Biochemist: The target is a bacterial VOC family protein: MQGKGVMPSLTVNNLQQSLDFFGGLGFEVEDRWEDKGVLLGAMLKAGDARLGLSQDDGKKGRDRTKGVGLRIYIEAADDIDQVAARAKAAGIALTSEPHDTEWGARAFEVTEPSGFLLTIASPASR

The starting minibinder is: GKLDELFDRIMFAAEAFGAEPTSYILFVPESEVDEYRALIPELLERLRERGIEELSIRPAPASDQ

Predicted structure:
Amino acid sequence: MQGKGVMPSLTVNNLQQSLDFFGGLGFEVEDRWEDKGVLLGAMLKAGDARLGLSQDDGKKGRDRTKGVGLRIYIEAADDIDQVAARAKAAGIALTSEPHDTEWGARAFEVTEPSGFLLTIASPASR
Amino acid sequence: GKLDELFDRIMFAAEAFGAEPTSYILFVPESEVDEYRALIPELLERLRERGIEELSIRPAPASDQ
């Protein structure tokens, strides 16, 4: 298999809140879909990185813990410190500040409002 | 072509994410809006068989207010 990437689909507690969060990280809405004016989901992109968001419809209980055992690692070509600064300016609290990793990348961490853990990192130099 | 690619993109969202939408909105560069809108009649005919009744093409905004 010659995989070209992974596209996660996140079920979130409040879709508009999650859209605003990913917007602060530099994601743009590529598609959105609705039912009778109710927003159900969206496909987001940041360059070649894509992810989907779906509104939790309450069938499994809205207060269930999300993102258990999952961390999404997003590799970005940008200056990571500038991405982090933009996220902070948009009101996003970082769970770790930009730092150099042991594998030669620069990275910071954030948590999506529903509980999904994210690492935003430069390409590894080694 | 572009018609088939858009159909597949819309079906991916409806099937892969378990959604049952009746409306779909695509954001495209402003310079391409007319080209994409020209595809709506033929594309929507195929989409209605899948329960999608409306398709909108909107310019990708600097801000979506």

Every structure and binding effect we discuss is predicted by computation, not measured. What does the binder edit I25T do?

Structural biologist: It is predicted to strengthen binding and becomes the working design. In the binder's first strand, isoleucine lies against target R32 and E34. Threonine gives up that packing but keeps the backbone hydrogen bond to R32. A smaller, polar side chain may suit these charged neighbours.

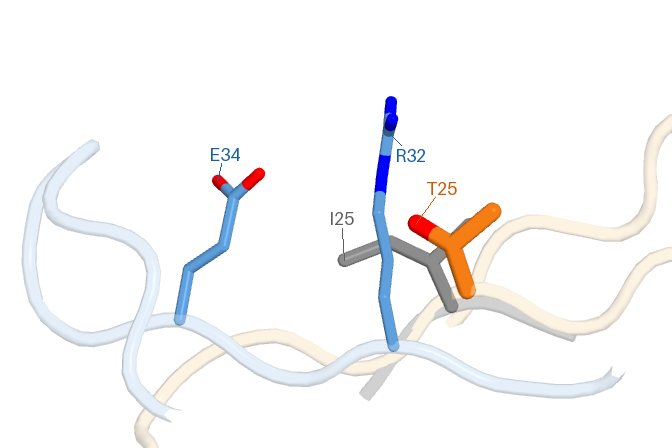
I25T beside target R32 and E34, with the old side chain gray, the new orange and target residues blue. In every panel, a dashed line is a polar contact in that particular model; the description keeps to bonds found in a majority of the models.

Biochemist: What about A13R, in the first helix?

Structural biologist: It is superior by the score, and we keep it. Alanine touches only target W33. Arginine reaches M43 and D31 too, and forms salt bridges with E30 and D31, which probably outweigh the repulsion from nearby target R50.

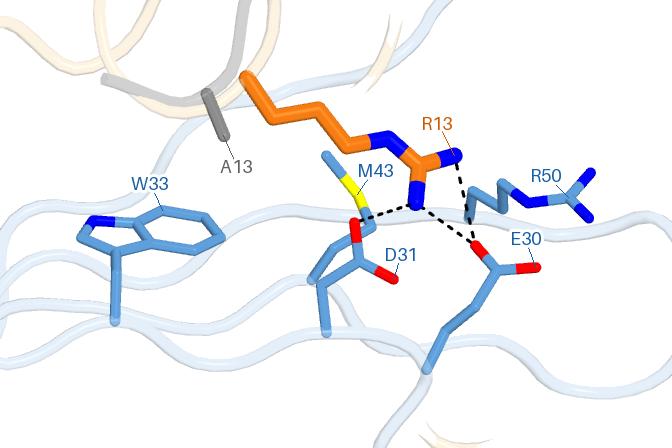
A13R with target E30, D31, W33, M43 and R50.

Biochemist: And L6M, L26A and A60S together?

Structural biologist: This design is more likely to bind, by the model, and carries forward. Binder positions 6 and 60 have no lasting target contact either way. Position 26 loses most of its contact with target D31, while binder R9 regains a hydrogen bond to the target's E30 backbone. No single edit can take the credit.

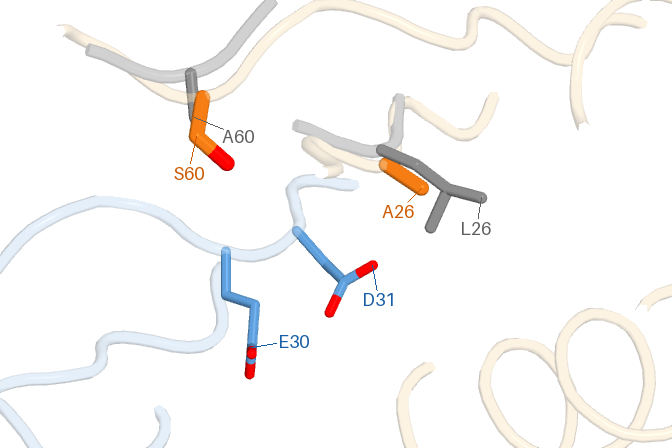
L26A and A60S with target E30 and D31.

Biochemist: How do A19F, T22H and F27R fare?

Structural biologist: They are predicted to weaken binding, so we drop them. Binder F19 gains packing against target L40 and S54, but H22 loses threonine's hydrogen bonds to target D35 and the K36 backbone. R27 hydrogen-bonds to the target's V29 backbone, yet gives up phenylalanine's packing on V29 and R32. Binder R9 also loses its backbone partner. Any of these losses could matter.

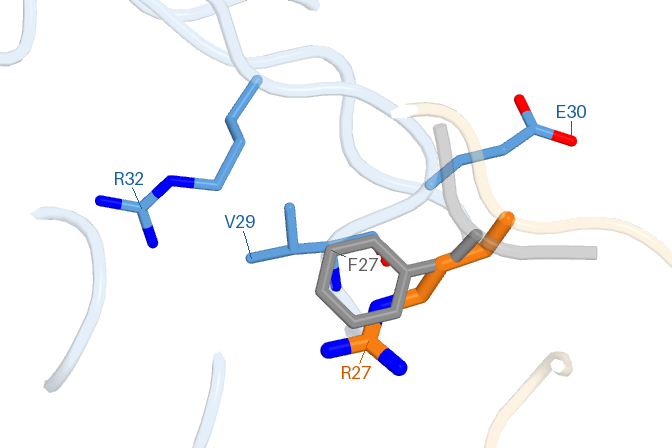
F27R with target V29, E30 and R32.

Biochemist: What happens with G1S, L3A, E20S and E53T?

Structural biologist: The score is about level, and the working design stays. Binder position 20 only grazes target D35 and L40, before and after, and the others make no consistent contact.

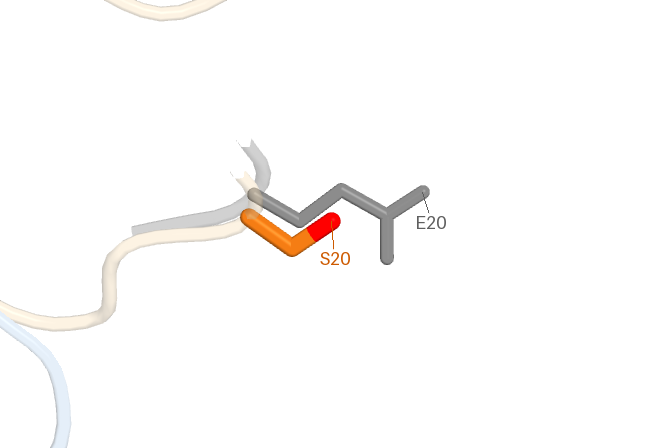
E20S, with no target residue close enough to draw.

Biochemist: And Y24R, A26V, F27Y and P61M?

Structural biologist: That design is far inferior by the score and is discarded. The model cannot place it reliably, so its contacts are unknown. It replaces binder Y24, which contacts target D31 and W33, and F27, which covers V29, E30 and R32, but we cannot assign blame from this combination.

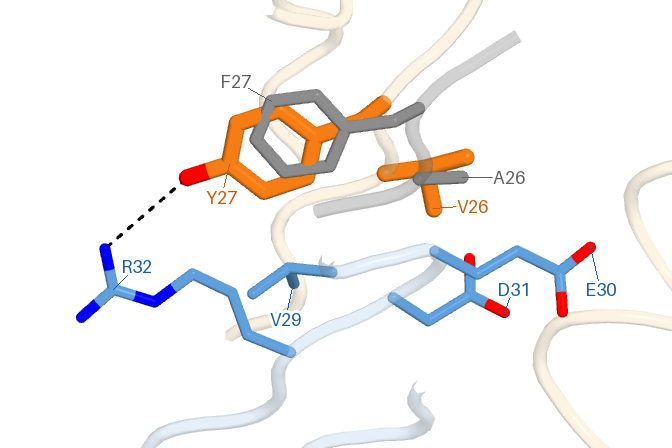
F27Y and A26V with target V29, E30, D31 and R32.

Biochemist: What of A14D, F17N, A19L and Y24Q?

Structural biologist: They are predicted to weaken binding greatly, again leaving no trustworthy pose, and are dropped. The binder loses the rings of F17, which rests on target S9 and M43, and Y24. Swapping both for polar amides could be costly, though the other edits may contribute.

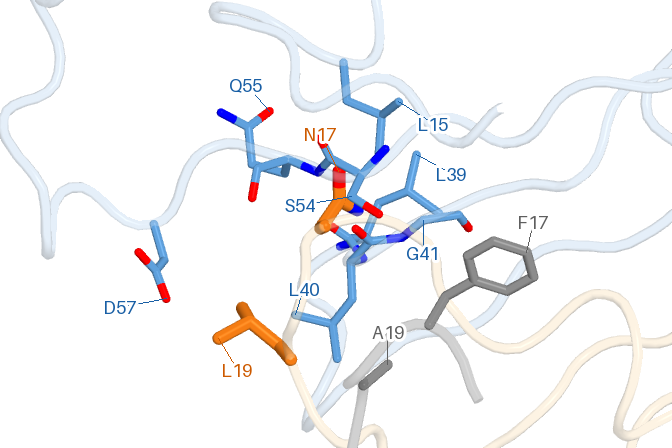
F17N and A19L, laid onto the earlier design's pose, with target L15, L39, L40, G41, S54, Q55 and D57.

Biochemist: What does S23V do?

Structural biologist: Predicted binding is essentially unchanged, so serine stays. Either residue pairs with target E34 through the backbone, which may explain the tolerance. Neighbouring binder T22 loses its hydrogen bond to target K36 without evident cost.

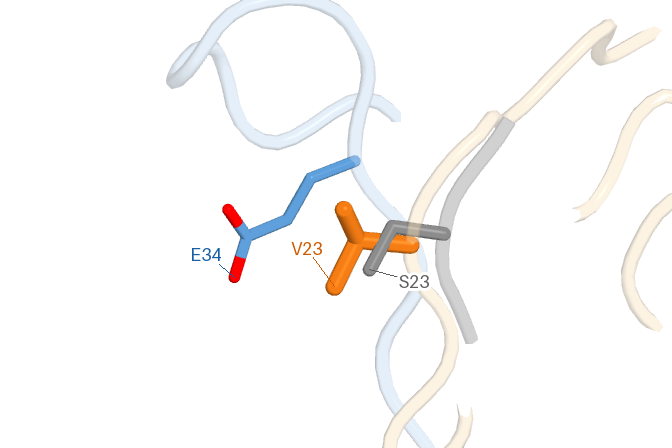
S23V beside target E34.

Biochemist: And Y24R alone?

Structural biologist: It makes the design far less likely to bind, by the model, and is rejected. Tyrosine hydrogen-bonds to target D31 and packs against D31 and W33; with arginine, no reliable pose emerges. Despite the nearby aspartate, a flexible positive side chain apparently cannot replace the ring. This edit could by itself account for the earlier combination containing it.

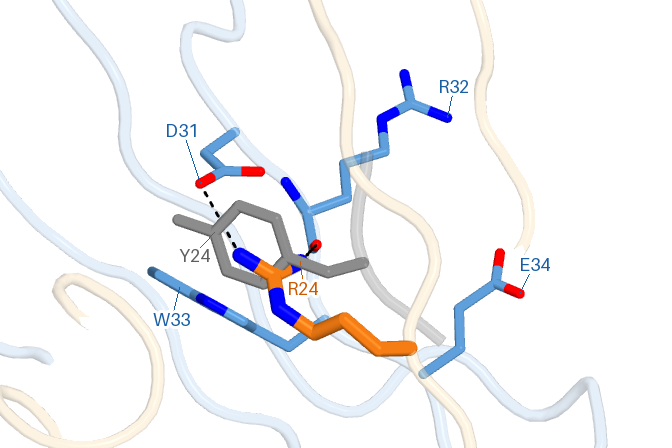
Y24R with target D31, R32, W33 and E34.

Biochemist: How about F12Y?

Structural biologist: It scores about the same and is not adopted. Phenylalanine on the binder's helix leans on target M7, while tyrosine only brushes it, suggesting that this contact contributes little.

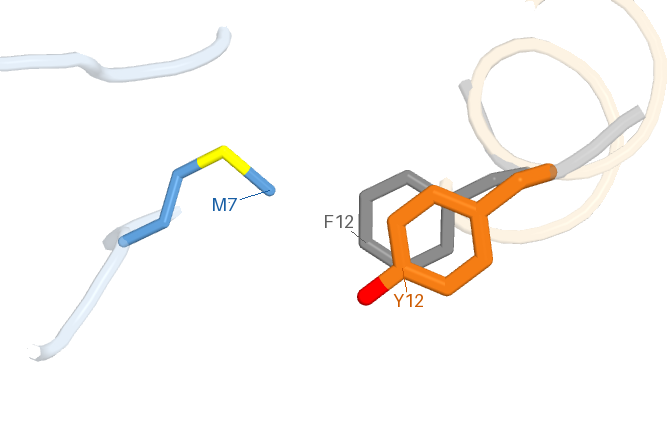
F12Y beside target M7.

Biochemist: And T25N?

Structural biologist: That is inferior by the score, so threonine stays. In the current models, both residues touch target R32 and keep the backbone hydrogen bond, so contacts don't explain it. Threonine's branched side chain favors strands more than asparagine does, and it may offer isoleucine's strand preference with less greasy bulk.

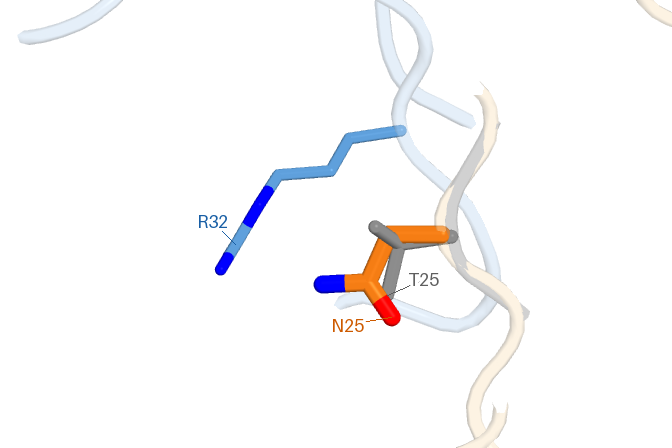
T25N beside target R32.

Biochemist: What does F17W do?

Structural biologist: It leaves predicted binding much the same, and we retain phenylalanine. Tryptophan keeps the contact with target S9 but loses M43. The larger ring seems tolerated without adding anything.

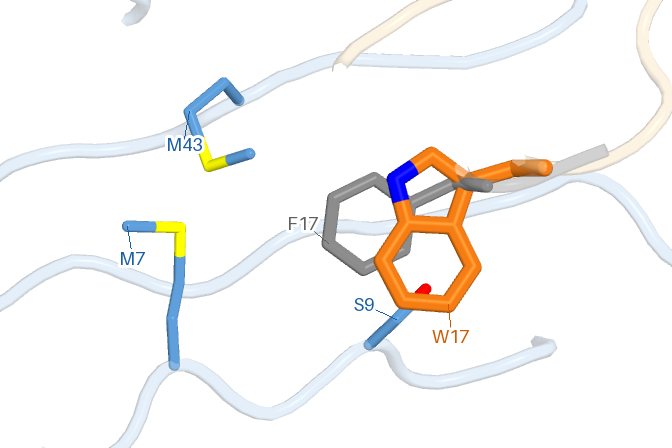
F17W with target M7, S9 and M43.

Biochemist: And F12S?

Structural biologist: It is predicted to strengthen binding and joins the working design. Serine gives up the contact with target M7, while binder A14 now packs against target W33. Removing the ring, which tyrosine does not do, may let the helix settle differently.

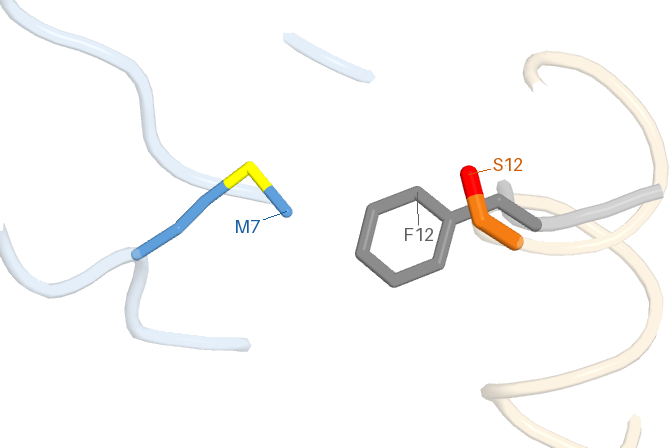
F12S beside target M7.

Biochemist: What about R13Y, A14L, A16M and R58E together?

Structural biologist: This design is superior by the score and becomes the working design. Binder Y13 trades arginine's salt bridges for a hydrogen bond to target E30, packs against D31, W33 and M43, and avoids the like charge of R50. Binder M16 reaches target M7, while L14 only skims W33. R58E removes a positive charge near target R32, and binder P21 gains contact with target E34. Added packing and reduced repulsion could both help, but no edit is isolated.

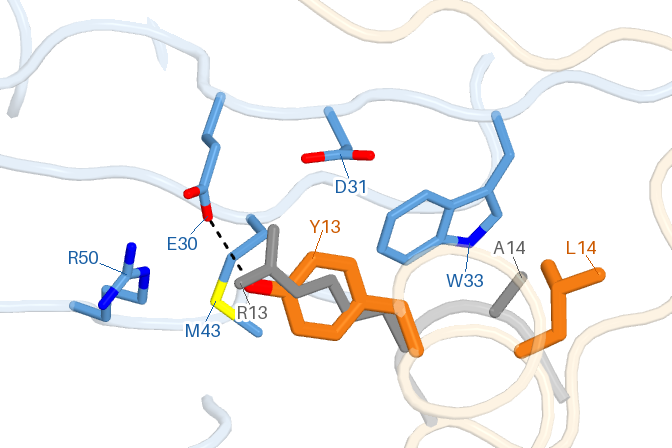
R13Y and A14L with target E30, D31, W33, M43 and R50.

Biochemist: And R9E?

Structural biologist: The design is less likely to bind, by the model, so arginine stays. Binder R9 forms a salt bridge with target D31 and hydrogen-bonds to the E30 backbone. Glutamate loses both and brings negative charge to this acidic pair, the probable cause. Binder T22 also loses its hydrogen bond to target D35.

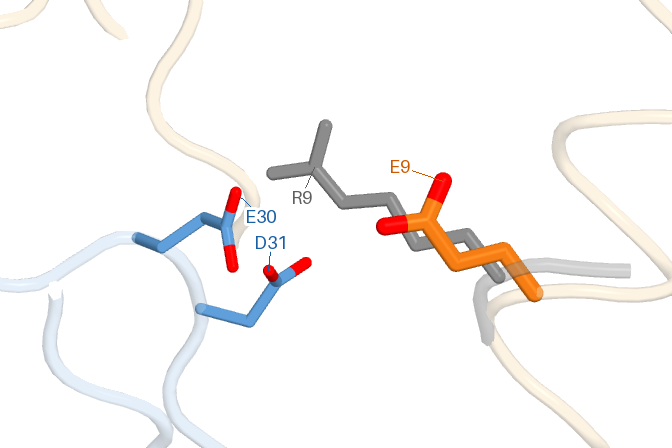
R9E with target E30 and D31.

Biochemist: What does Y24Q do alone?

Structural biologist: It is far inferior by the score and is dropped. Glutamine still hydrogen-bonds to target D31 and touches W33, but no longer packs against D31. Together with the arginine result, this suggests that tyrosine's broad, rigid ring matters beyond its hydrogen bond.

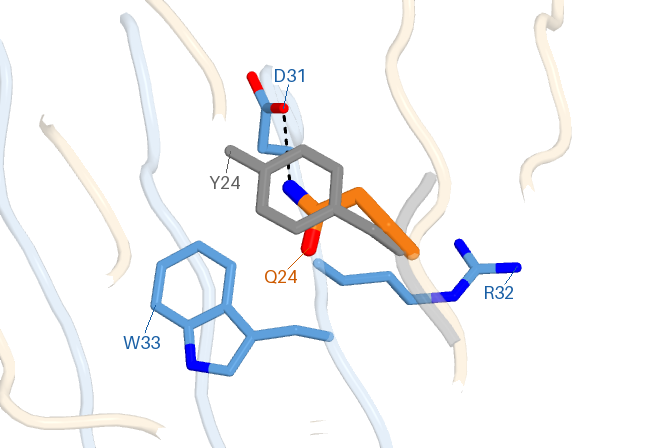
Y24Q with target D31, R32 and W33.

Biochemist: Which design is best overall?

Structural biologist: The one completed by R13Y, A14L, A16M and R58E, which also carries L6M, F12S, I25T, L26A and A60S. It is far superior to the start by the score, with a confidently predicted interface. Its sequence is: GKLDEMFDRIMSYLEMFGAEPTSYTAFVPESEVDEYRALIPELLERLRERGIEELSIEPSPASDQ

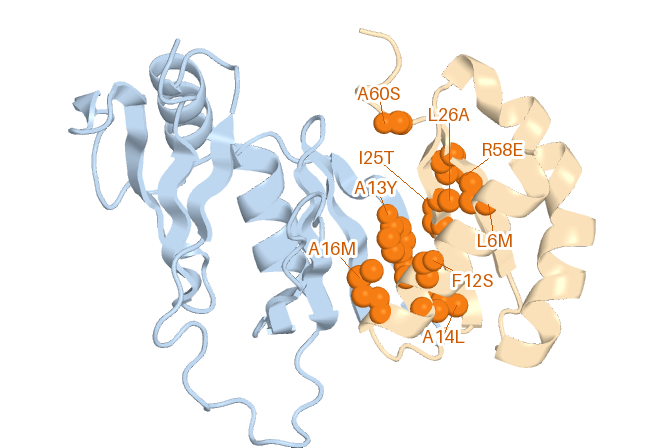
The final complex, with the target pale blue, the binder pale orange and side chains differing from the start as orange spheres.

Biochemist: So what does this target want from a binder?

Structural biologist: The predictions favor a binder strand that pairs with the target backbone at E30, R32 and E34. On that strand, keep tyrosine at 24 against target D31 and W33, and threonine at 25. Binder T22 and F27 contact either end of this stretch, though neither is edited alone.

On the binder's helix, they favor arginine at 9 facing target E30 and D31, and serine rather than a ring at 12. Position 13 suits a large side chain, arginine or tyrosine, that covers target W33 and M43 while offering a polar group to E30. At binder position 17, either phenylalanine or tryptophan serves.

Avoid negative charge at binder position 9, asparagine at 25 and, above all, trading the ring at 24 for arginine or glutamine.